# Mutations in a minibinder against an Oscillospiraceae nucleotidyltransferase domain-containing protein

## The starting design

The starting design was a 79-residue minibinder modelled with its first helix lying against the target, a nucleotidyltransferase domain-containing protein from Oscillospiraceae. All structures and binding effects described here were predicted by computation, and none was measured.

Target sequence, possibly one domain of the protein: MMLQIDLWSEAFAEKLKEAFGTRLKFLGYQGSYGRGEAAPQSDIDIVTVLDHVDTDDLNRYRLLVREMPHGELACGFLCGTRELYHWPKFDLYGLLLDTKPVWGNLLDWIPALTAGSLREALQIGVSNLYHAACHTYLYHENPKTALSALGKQAFFCLRFCSLLKDGVYRAAKKDLFPCLDSREKALLSLSLEPERTAGFSDKETADAYTLLLQWCGDILSKEEESSRGE

Starting binder sequence: GLSVDNEDDLVLFFNISQYYFNAPDRDAEDLVRRLVKAGFSPDEIEKGLKRLIANPGVTETDRAFLRRTREAARAYRAQ

Predicted complex (target, then binder):
Amino acid sequence: MMLQIDLWSEAFAEKLKEAFGTRLKFLGYQGSYGRGEAAPQSDIDIVTVLDHVDTDDLNRYRLLVREMPHGELACGFLCGTRELYHWPKFDLYGLLLDTKPVWGNLLDWIPALTAGSLREALQIGVSNLYHAACHTYLYHENPKTALSALGKQAFFCLRFCSLLKDGVYRAAKKDLFPCLDSREKALLSLSLEPERTAGFSDKETADAYTLLLQWCGDILSKEEESSRGE
Amino acid sequence: GLSVDNEDDLVLFFNISQYYFNAPDRDAEDLVRRLVKAGFSPDEIEKGLKRLIANPGVTETDRAFLRRTREAARAYRAQ
Repeated sequence: MMLQIDLWSEAFAEKLKEAFGTRLKFLGYQGSYGRGEAAPQSDIDIVTVLDHVDTDDLNRYRLLVREMPHGELACGFLCGTRELYHWPKFDLYGLLLDTKPVWGNLLDWIPALTAGSLREALQIGVSNLYHAACHTYLYHENPKTALSALGKQAFFCLRFCSLLKDGVYRAAKKDLFPCLDSREKALLSLSLEPERTAGFSDKETADAYTLLLQWCGDILSKEEESSRGE
Repeated sequence: GLSVDNEDDLVLFFNISQYYFNAPDRDAEDLVRRLVKAGFSPDEIEKGLKRLIANPGVTETDRAFLRRTREAARAYRAQ
């Protein structure tokens, strides 16, 4: 039985406002609930911003979470305003683009995020994916078992590519897939069809890794050329 | 002010807009106020919205919100 995230998050907002008052600056949620992809066992990925955070605040916050129904599923991000404003751009893009706001406005607490920052976030994501693909191919006993996770990493990168390409961020896989070219669809399919990748031959596995490595290399090369202009 | 012909300004326009797509009430008037606060004139807002509305990759639900936002920008300008 899936919880009603809108009702849950509104009730949590009331608890936070009672406990922290004007110190509460923002509340939202993200993750699978934010994307409409939640299952009964999904984490409740909460985003909370206070004016500042100390251990007394952490203790108080923990108690409030435990009072909520299904509080054991709660996780996520708790941050003070000073730290959030200086948070790494890679994480800020994910936070901004994926969060469903419940109370407050996140735009009050983060810097303006530019095309340059988005290209940097994509470069970091793609370089991490390239490294992960090389590492798992070299050191995992059965590399095909990592393809679904690598496909998920590619999915997050493809969302940034979509935003750069045409100005529309498509958070859910079902919305992103129709907008991709054939190579990009093959990358995303690694995460969509884990039963299929689990049955891959050695050749199909090597081809999937070649696809990952070539795509990452192409993106990294294009980002360098684009960033020379600003 | 900011211009949607500038790549950095255009991405900022998209980032702010995406936040409002995520919001459950999809408040078109508040999106316009936020874009103005960020530095976009009402003319630039309509220009950016026109590009998004015309984009074949935008879902119909999102396109409907963008049309409401365009009407809100026009109302803002008329003040």

Near the beginning of helix 1, binder Glu7 formed a salt bridge with target Arg119. Further along, binder Asn15 hydrogen-bonded to target Tyr93, and binder Tyr19 lay among target Leu96, Pro101 and Leu107. Helix 2 and the binder's loops supplied further contacts. Each variant was made from the best design available at that point, called the parent sequence, and compared with it.

## Variant 1: Tyr20Asn

Binder Tyr20, in helix 1, hydrogen-bonded to target Asn105. Its replacement by asparagine was predicted to be severely damaging, and the parent sequence was kept. The binder adopted a different pose, in which Asn20 had no lasting partner. Asparagine can form hydrogen bonds, but probably lacked the reach to preserve this one.

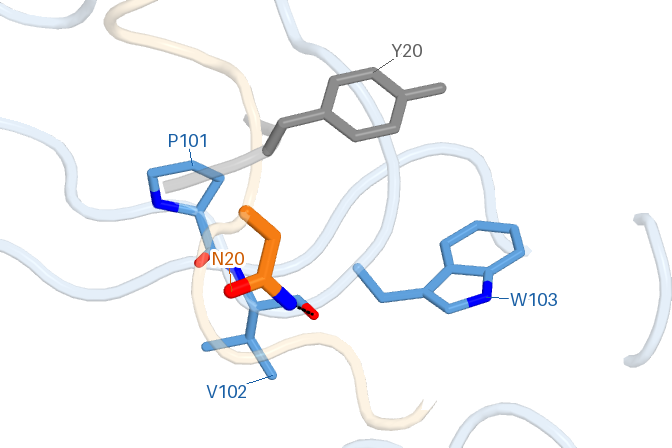
Tyr20Asn near target Pro101, Val102 and Trp103 (blue), with the old side chain gray, the new one orange and the old binder superimposed on the new pose. Dashes in these pictures mark polar contacts in a single prediction; only those that persist from model to model count as bonds in the text.

## Variant 2: Gln18His

Binder Gln18, in helix 1, rested against target Leu97 and Tyr169. With histidine there, predicted affinity rose, and the mutation was carried forward. His18 lay against target Val168 and Tyr169 and hydrogen-bonded to the latter's backbone. A rigid ring carrying polar nitrogens may suit this loop by combining packing with a well-aimed hydrogen bond.

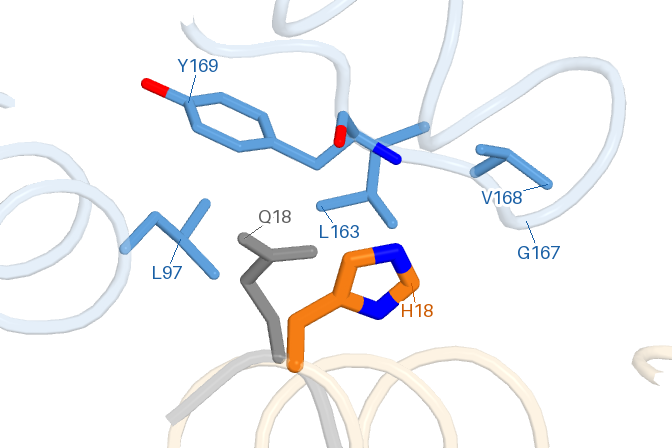
Gln18His with target Leu97, Val168 and Tyr169.

## Variant 3: Leu12His + Arg34Gln

Binder Leu12, in helix 1, touched target Ala112, while binder Arg34, in helix 2, touched target Asn105 and formed a salt bridge with target Asp108. The double mutant was predicted to bind more tightly and became the parent sequence. His12 still touched target Ala112, and Gln34 lay against target Leu107 while hydrogen-bonding to target Asp108. The salt bridge therefore appeared dispensable, although the gain could not be assigned to either mutation.

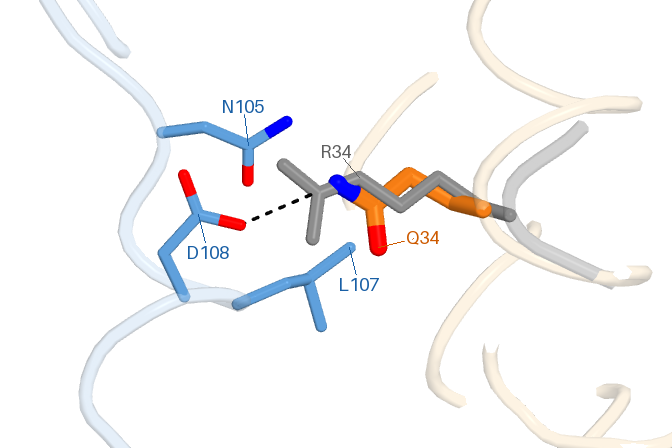
Arg34Gln with target Asn105, Leu107 and Asp108.

## Variant 4: His18Gln

Binder His18, which contacted target Val168 and Tyr169, was changed back to glutamine. Predicted affinity fell, so histidine stayed. Gln18 returned to target Leu97 and Tyr169 without the backbone hydrogen bond, and binder Asn22 lost contact with target Lys100. This agreed with variant 2 in suggesting that the bond was useful.

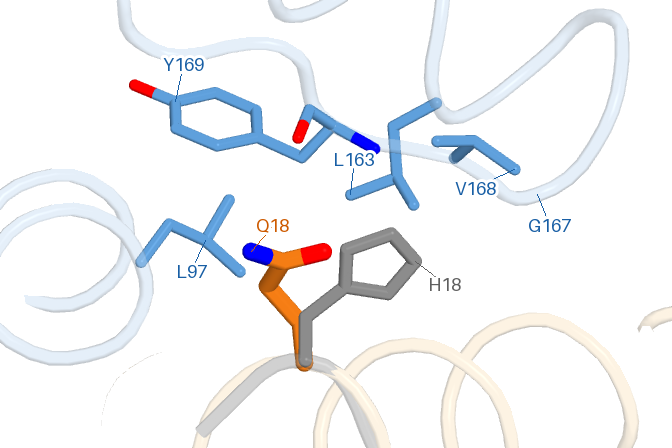
His18Gln with target Leu97, Val168 and Tyr169.

## Variant 5: Phe14Ile

Binder Phe14, in helix 1, sat against target Gly167. Isoleucine in its place was predicted to be advantageous and entered the parent sequence. Ile14 touched the same glycine, while binder Asn55 lost contact with target Val168. A smaller hydrophobic side chain may have fitted more easily, but the contacts did not explain the gain.

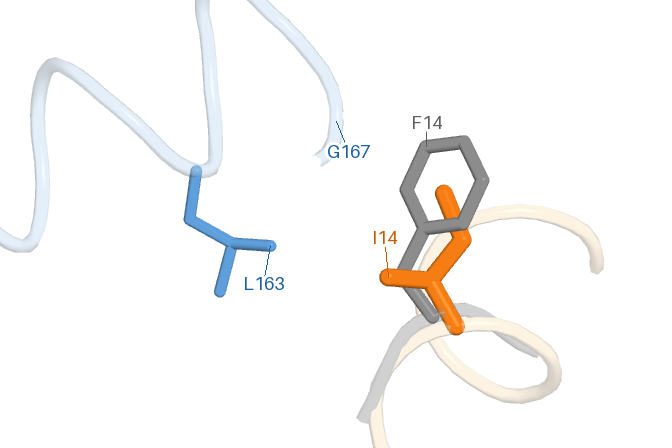
Phe14Ile with target Leu163 and Gly167.

## Variant 6: His12Tyr + Pro24Gly

Binder His12 touched target Ala112, and binder Pro24, in the loop after helix 1, touched target Pro101. With tyrosine and glycine at these positions, predicted affinity fell sharply, and neither was kept. In an altered pose, Tyr12 hydrogen-bonded to target Tyr93 and reached target Leu113, Thr114, Ala115 and Leu118, while Gly24 only grazed the surface. The larger ring may have displaced the helix, or glycine may have loosened the loop. Extra contacts at one residue did not imply a better interface.

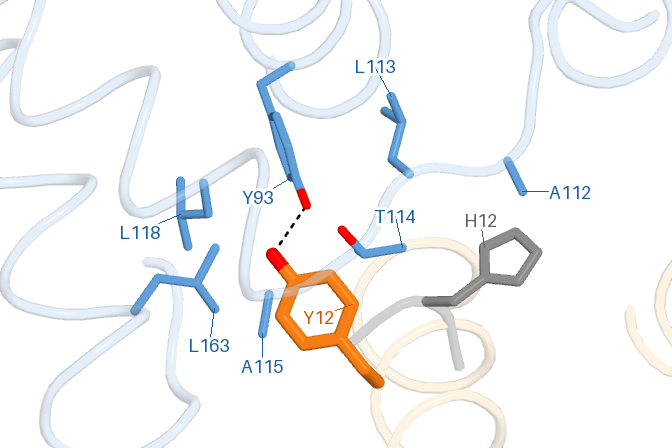
His12Tyr with target Tyr93, Ala112, Leu113 and Leu118.

## Variant 7: Gln34Ile

Binder Gln34 lay against target Leu107 and hydrogen-bonded to target Asp108. The isoleucine variant was predicted to bind more weakly and was set aside. Ile34 made only glancing contact, and binder His18 gained contact with target Leu97 but lost its bond to target Tyr169. A shorter, branched side chain with no hydrogen-bond donor was probably a poor partner for the aspartate.

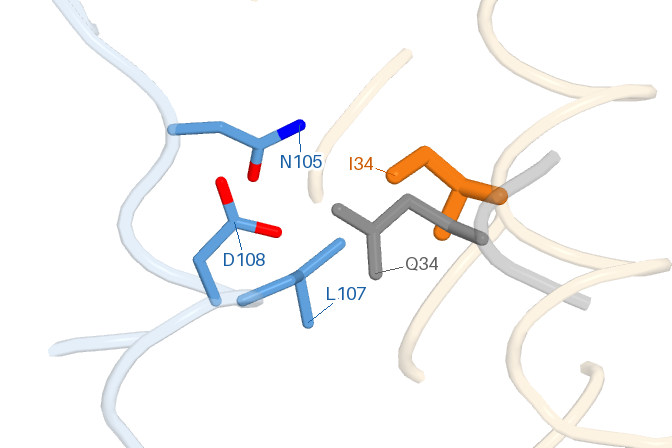
Gln34Ile with target Asn105, Leu107 and Asp108.

## Variant 8: Asn6Asp + Gln34His

Binder Asn6, in a loop, had no persistent target contact, whereas binder Gln34 engaged target Leu107 and Asp108. Mutating both was predicted to be damaging, and the parent sequence stood. Asp6 remained unengaged. His34 still touched target Leu107 but hydrogen-bonded to target Asn105 instead, and binder His18 again lost its backbone bond. Either the rearranged hydrogen bonds or the added negative charge could have been responsible.

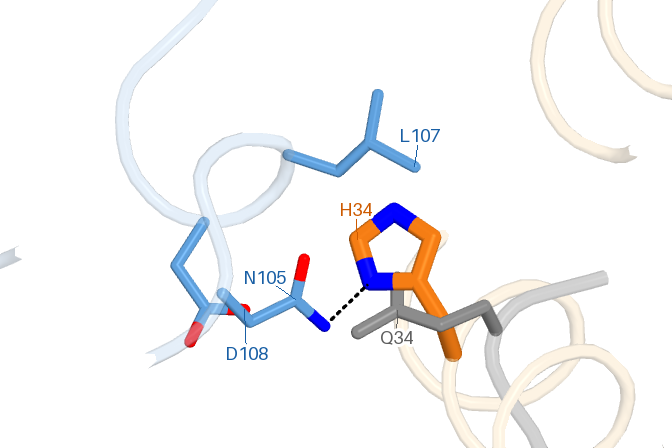
Gln34His with target Asn105, Leu107 and Asp108.

## Variant 9: Tyr20Asn

In the current parent sequence, binder Tyr20 both hydrogen-bonded to target Asn105 and leaned on target Leu107. The asparagine variant was predicted to bind far more weakly and was discarded. The binder shifted, with Asn20 bonding to the backbone of target Leu96 and Thr99. These bonds apparently could not compensate for the loss of the tyrosine and the original pose.

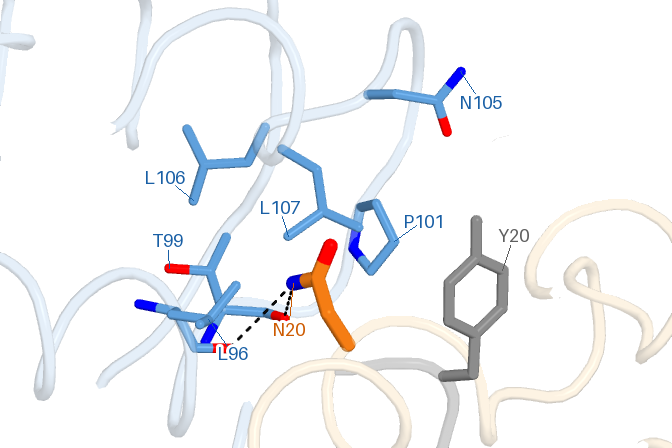
Tyr20Asn with target Leu96, Thr99, Asn105 and Leu107.

## Variant 10: His12Leu + Tyr20Val

Binder His12, beside target Ala112, reverted to leucine, and binder Tyr20, beside target Asn105 and Leu107, became valine. The pair was predicted to be severely damaging and was not retained. No reliable binding arrangement emerged, so contacts could not be assigned. The earlier tyrosine replacements made Tyr20Val a plausible cause, but it was not tested alone.

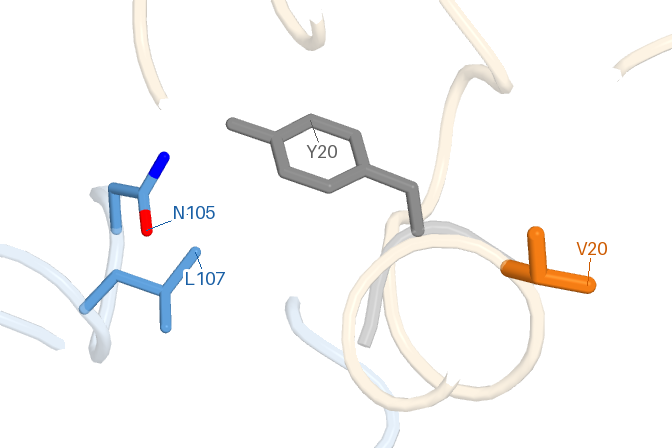
Tyr20Val with target Asn105 and Leu107, the variant superimposed on the earlier design's pose.

## Variant 11: Asp8Asn

Binder Asp8, early in helix 1, touched target Thr114 and hydrogen-bonded to the backbone of target Ala115 and Gly116. Asparagine was predicted to be tolerated, with no clear gain, so aspartate remained. Asn8 made the same contacts. Both side chains can accept hydrogen bonds from backbone amides, suggesting that geometry mattered more here than charge.

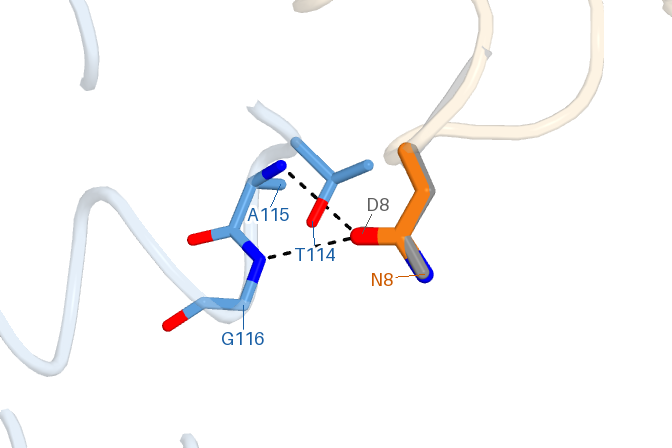
Asp8Asn with target Thr114, Ala115 and Gly116.

## Variant 12: His18Phe + Pro24Val

Binder His18 touched target Tyr169 and bonded to its backbone, while binder Pro24 rested on target Pro101. Predicted affinity fell when both were replaced, and the parent sequence was kept. The pose changed, leaving Phe18 without a stable partner and Val24 against target Lys100 and Pro101. Phenylalanine lacks histidine's polar nitrogens and valine lacks proline's backbone constraint, so either loss might have mattered.

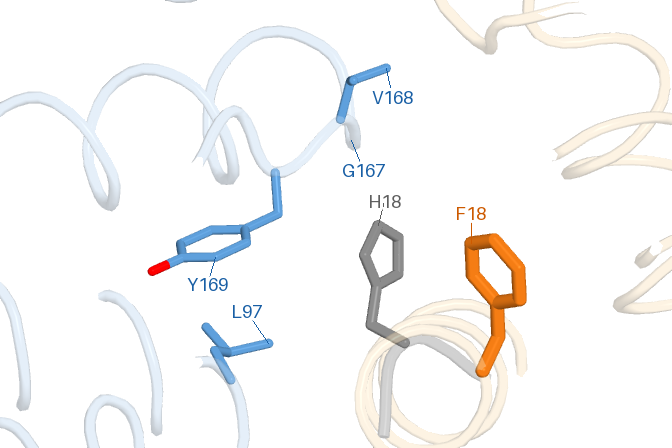
His18Phe with target Leu97, Val168 and Tyr169.

## Variant 13: Glu7Leu + Asn15Leu

In helix 1, binder Glu7 touched target Ala115 and paired with target Arg119, while binder Asn15 hydrogen-bonded to target Tyr93 and the backbone of target Leu113. With leucine at both positions, predicted affinity fell steeply, and the variant was dropped. Leu7 scarcely reached the target, and Leu15 sat against target Tyr93, Leu97 and Leu113. Hydrophobic contact apparently did not replace the salt bridge and hydrogen bonds, though the cost of each mutation remained unknown.

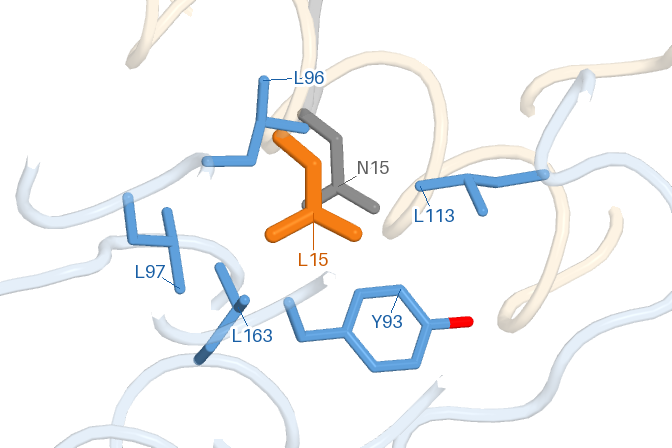
Asn15Leu with target Tyr93, Leu96, Leu97 and Leu113.

## Variant 14: Val11Met + His18Gln

Binder Val11, in helix 1, touched target Thr114 and Ala115, and binder His18 bonded to the backbone of target Tyr169. Methionine and glutamine together were predicted to be advantageous, and both were carried forward. Met11 kept valine's contacts and extended to target Leu118 and Leu163. Gln18 lay against target Leu97 and Tyr169, and binder Tyr19 gained contact with target Phe26. Since His18Gln alone had been unfavorable in an earlier parent sequence, methionine's longer hydrophobic reach was the likelier source of the gain, although Val11Met was not tested separately.

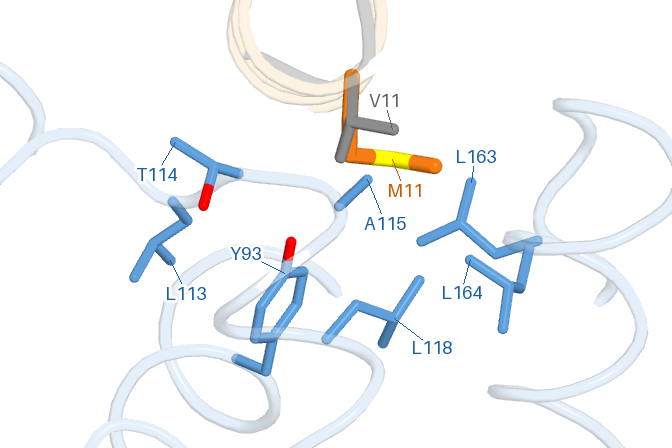
Val11Met with target Thr114, Ala115, Leu118 and Leu163.

## Variant 15: Gln18Met + Tyr20Phe

Binder Gln18 contacted target Leu97 and Tyr169, and binder Tyr20 contacted target Asn105 and Leu107. With both made less polar, the variant was predicted to bind much more weakly and was rejected. Its placement was too uncertain to interpret. Loss of the tyrosine hydroxyl, and with it the bond to target Asn105, was one possible cause, but Met18 may also have contributed.

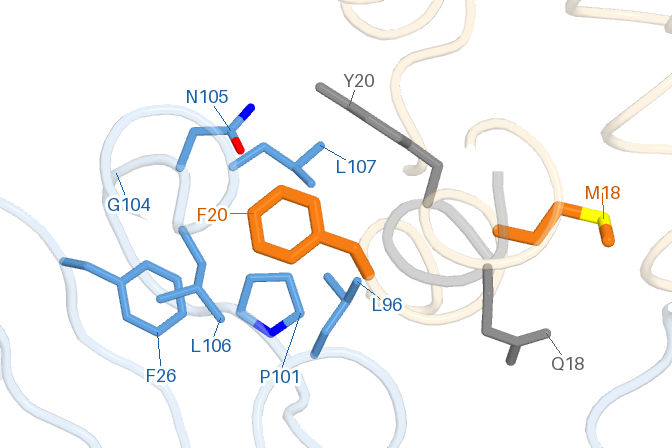
Gln18Met + Tyr20Phe with target Leu96, Pro101, Asn105 and Leu107, the variant superimposed on the earlier design's pose.

## Variant 16: Ile14Val

Binder Ile14, against target Gly167, was shortened to valine. Predicted affinity was essentially unchanged, and isoleucine stayed. Val14 only brushed target Leu163 and Gly167, suggesting that close packing at this position contributed little.

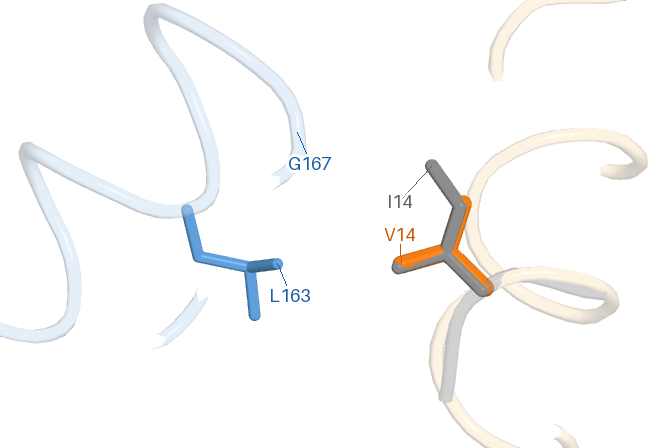
Ile14Val with target Leu163 and Gly167.

## Variant 17: Met11Tyr

Binder Met11 lay against target Thr114, Ala115, Leu118 and Leu163. Tyrosine was predicted to be tolerated without advantage, so methionine remained. Tyr11 preserved those contacts, reached target Leu164 and hydrogen-bonded to the backbone of target Leu163 and Leu164. Binder Asn15 exchanged contact with target Leu96 for Leu97, and binder Asn22 reached target Lys100. The cost of removing water from the hydroxyl may have offset the new bonds.

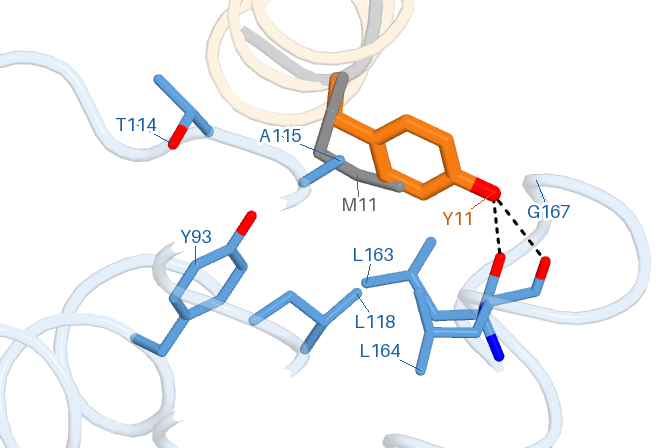
Met11Tyr with target Thr114, Leu118, Leu163 and Leu164.

## The final design: Val11Met + Leu12His + Phe14Ile + Arg34Gln

Variant 14 was the best design overall. It was predicted to bind far more tightly than the starting design, and its interface was modelled with confidence. Binder position 18 had returned to its original glutamine.

Final binder sequence: GLSVDNEDDLMHFINISQYYFNAPDRDAEDLVRQLVKAGFSPDEIEKGLKRLIANPGVTETDRAFLRRTREAARAYRAQ

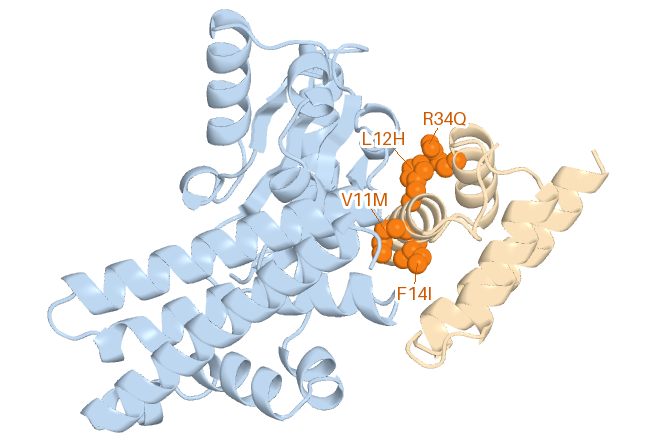
The whole final complex, with the target pale blue, the binder pale orange and the side chains that differ from the start shown as orange spheres.

## What the predictions favored

Helix 1 carried most of the modelled interface. The predictions favored keeping binder Tyr20, whose ring and hydroxyl suited target Leu107 and Asn105, and every variant lacking it fared far worse. They also favored the polar pair of binder Glu7 and Asn15, facing target Arg119 and Tyr93. Binder Tyr19 and Asn22 bonded to the target backbone, but their importance was not tested.

At binder position 11, the preference appeared to be for a side chain long enough to reach target Leu118 and Leu163, with methionine and tyrosine comparable. Binder position 18 favored histidine over glutamine in direct comparisons, although histidine was never combined with Met11. Binder position 8 accepted aspartate or asparagine as a short hydrogen-bond acceptor, and position 14 suited a compact aliphatic residue. Binder His12 and Gln34 were favorable together, with the glutamine supplying a hydrogen bond to target Asp108.

The predictions argued against replacing hydrogen-bonding side chains with purely hydrophobic ones, and against mutations that moved the binder out of its pose. Both variants lacking binder Pro24 also fared worse, though each carried a second mutation. Additional contacts alone were no assurance of higher predicted affinity.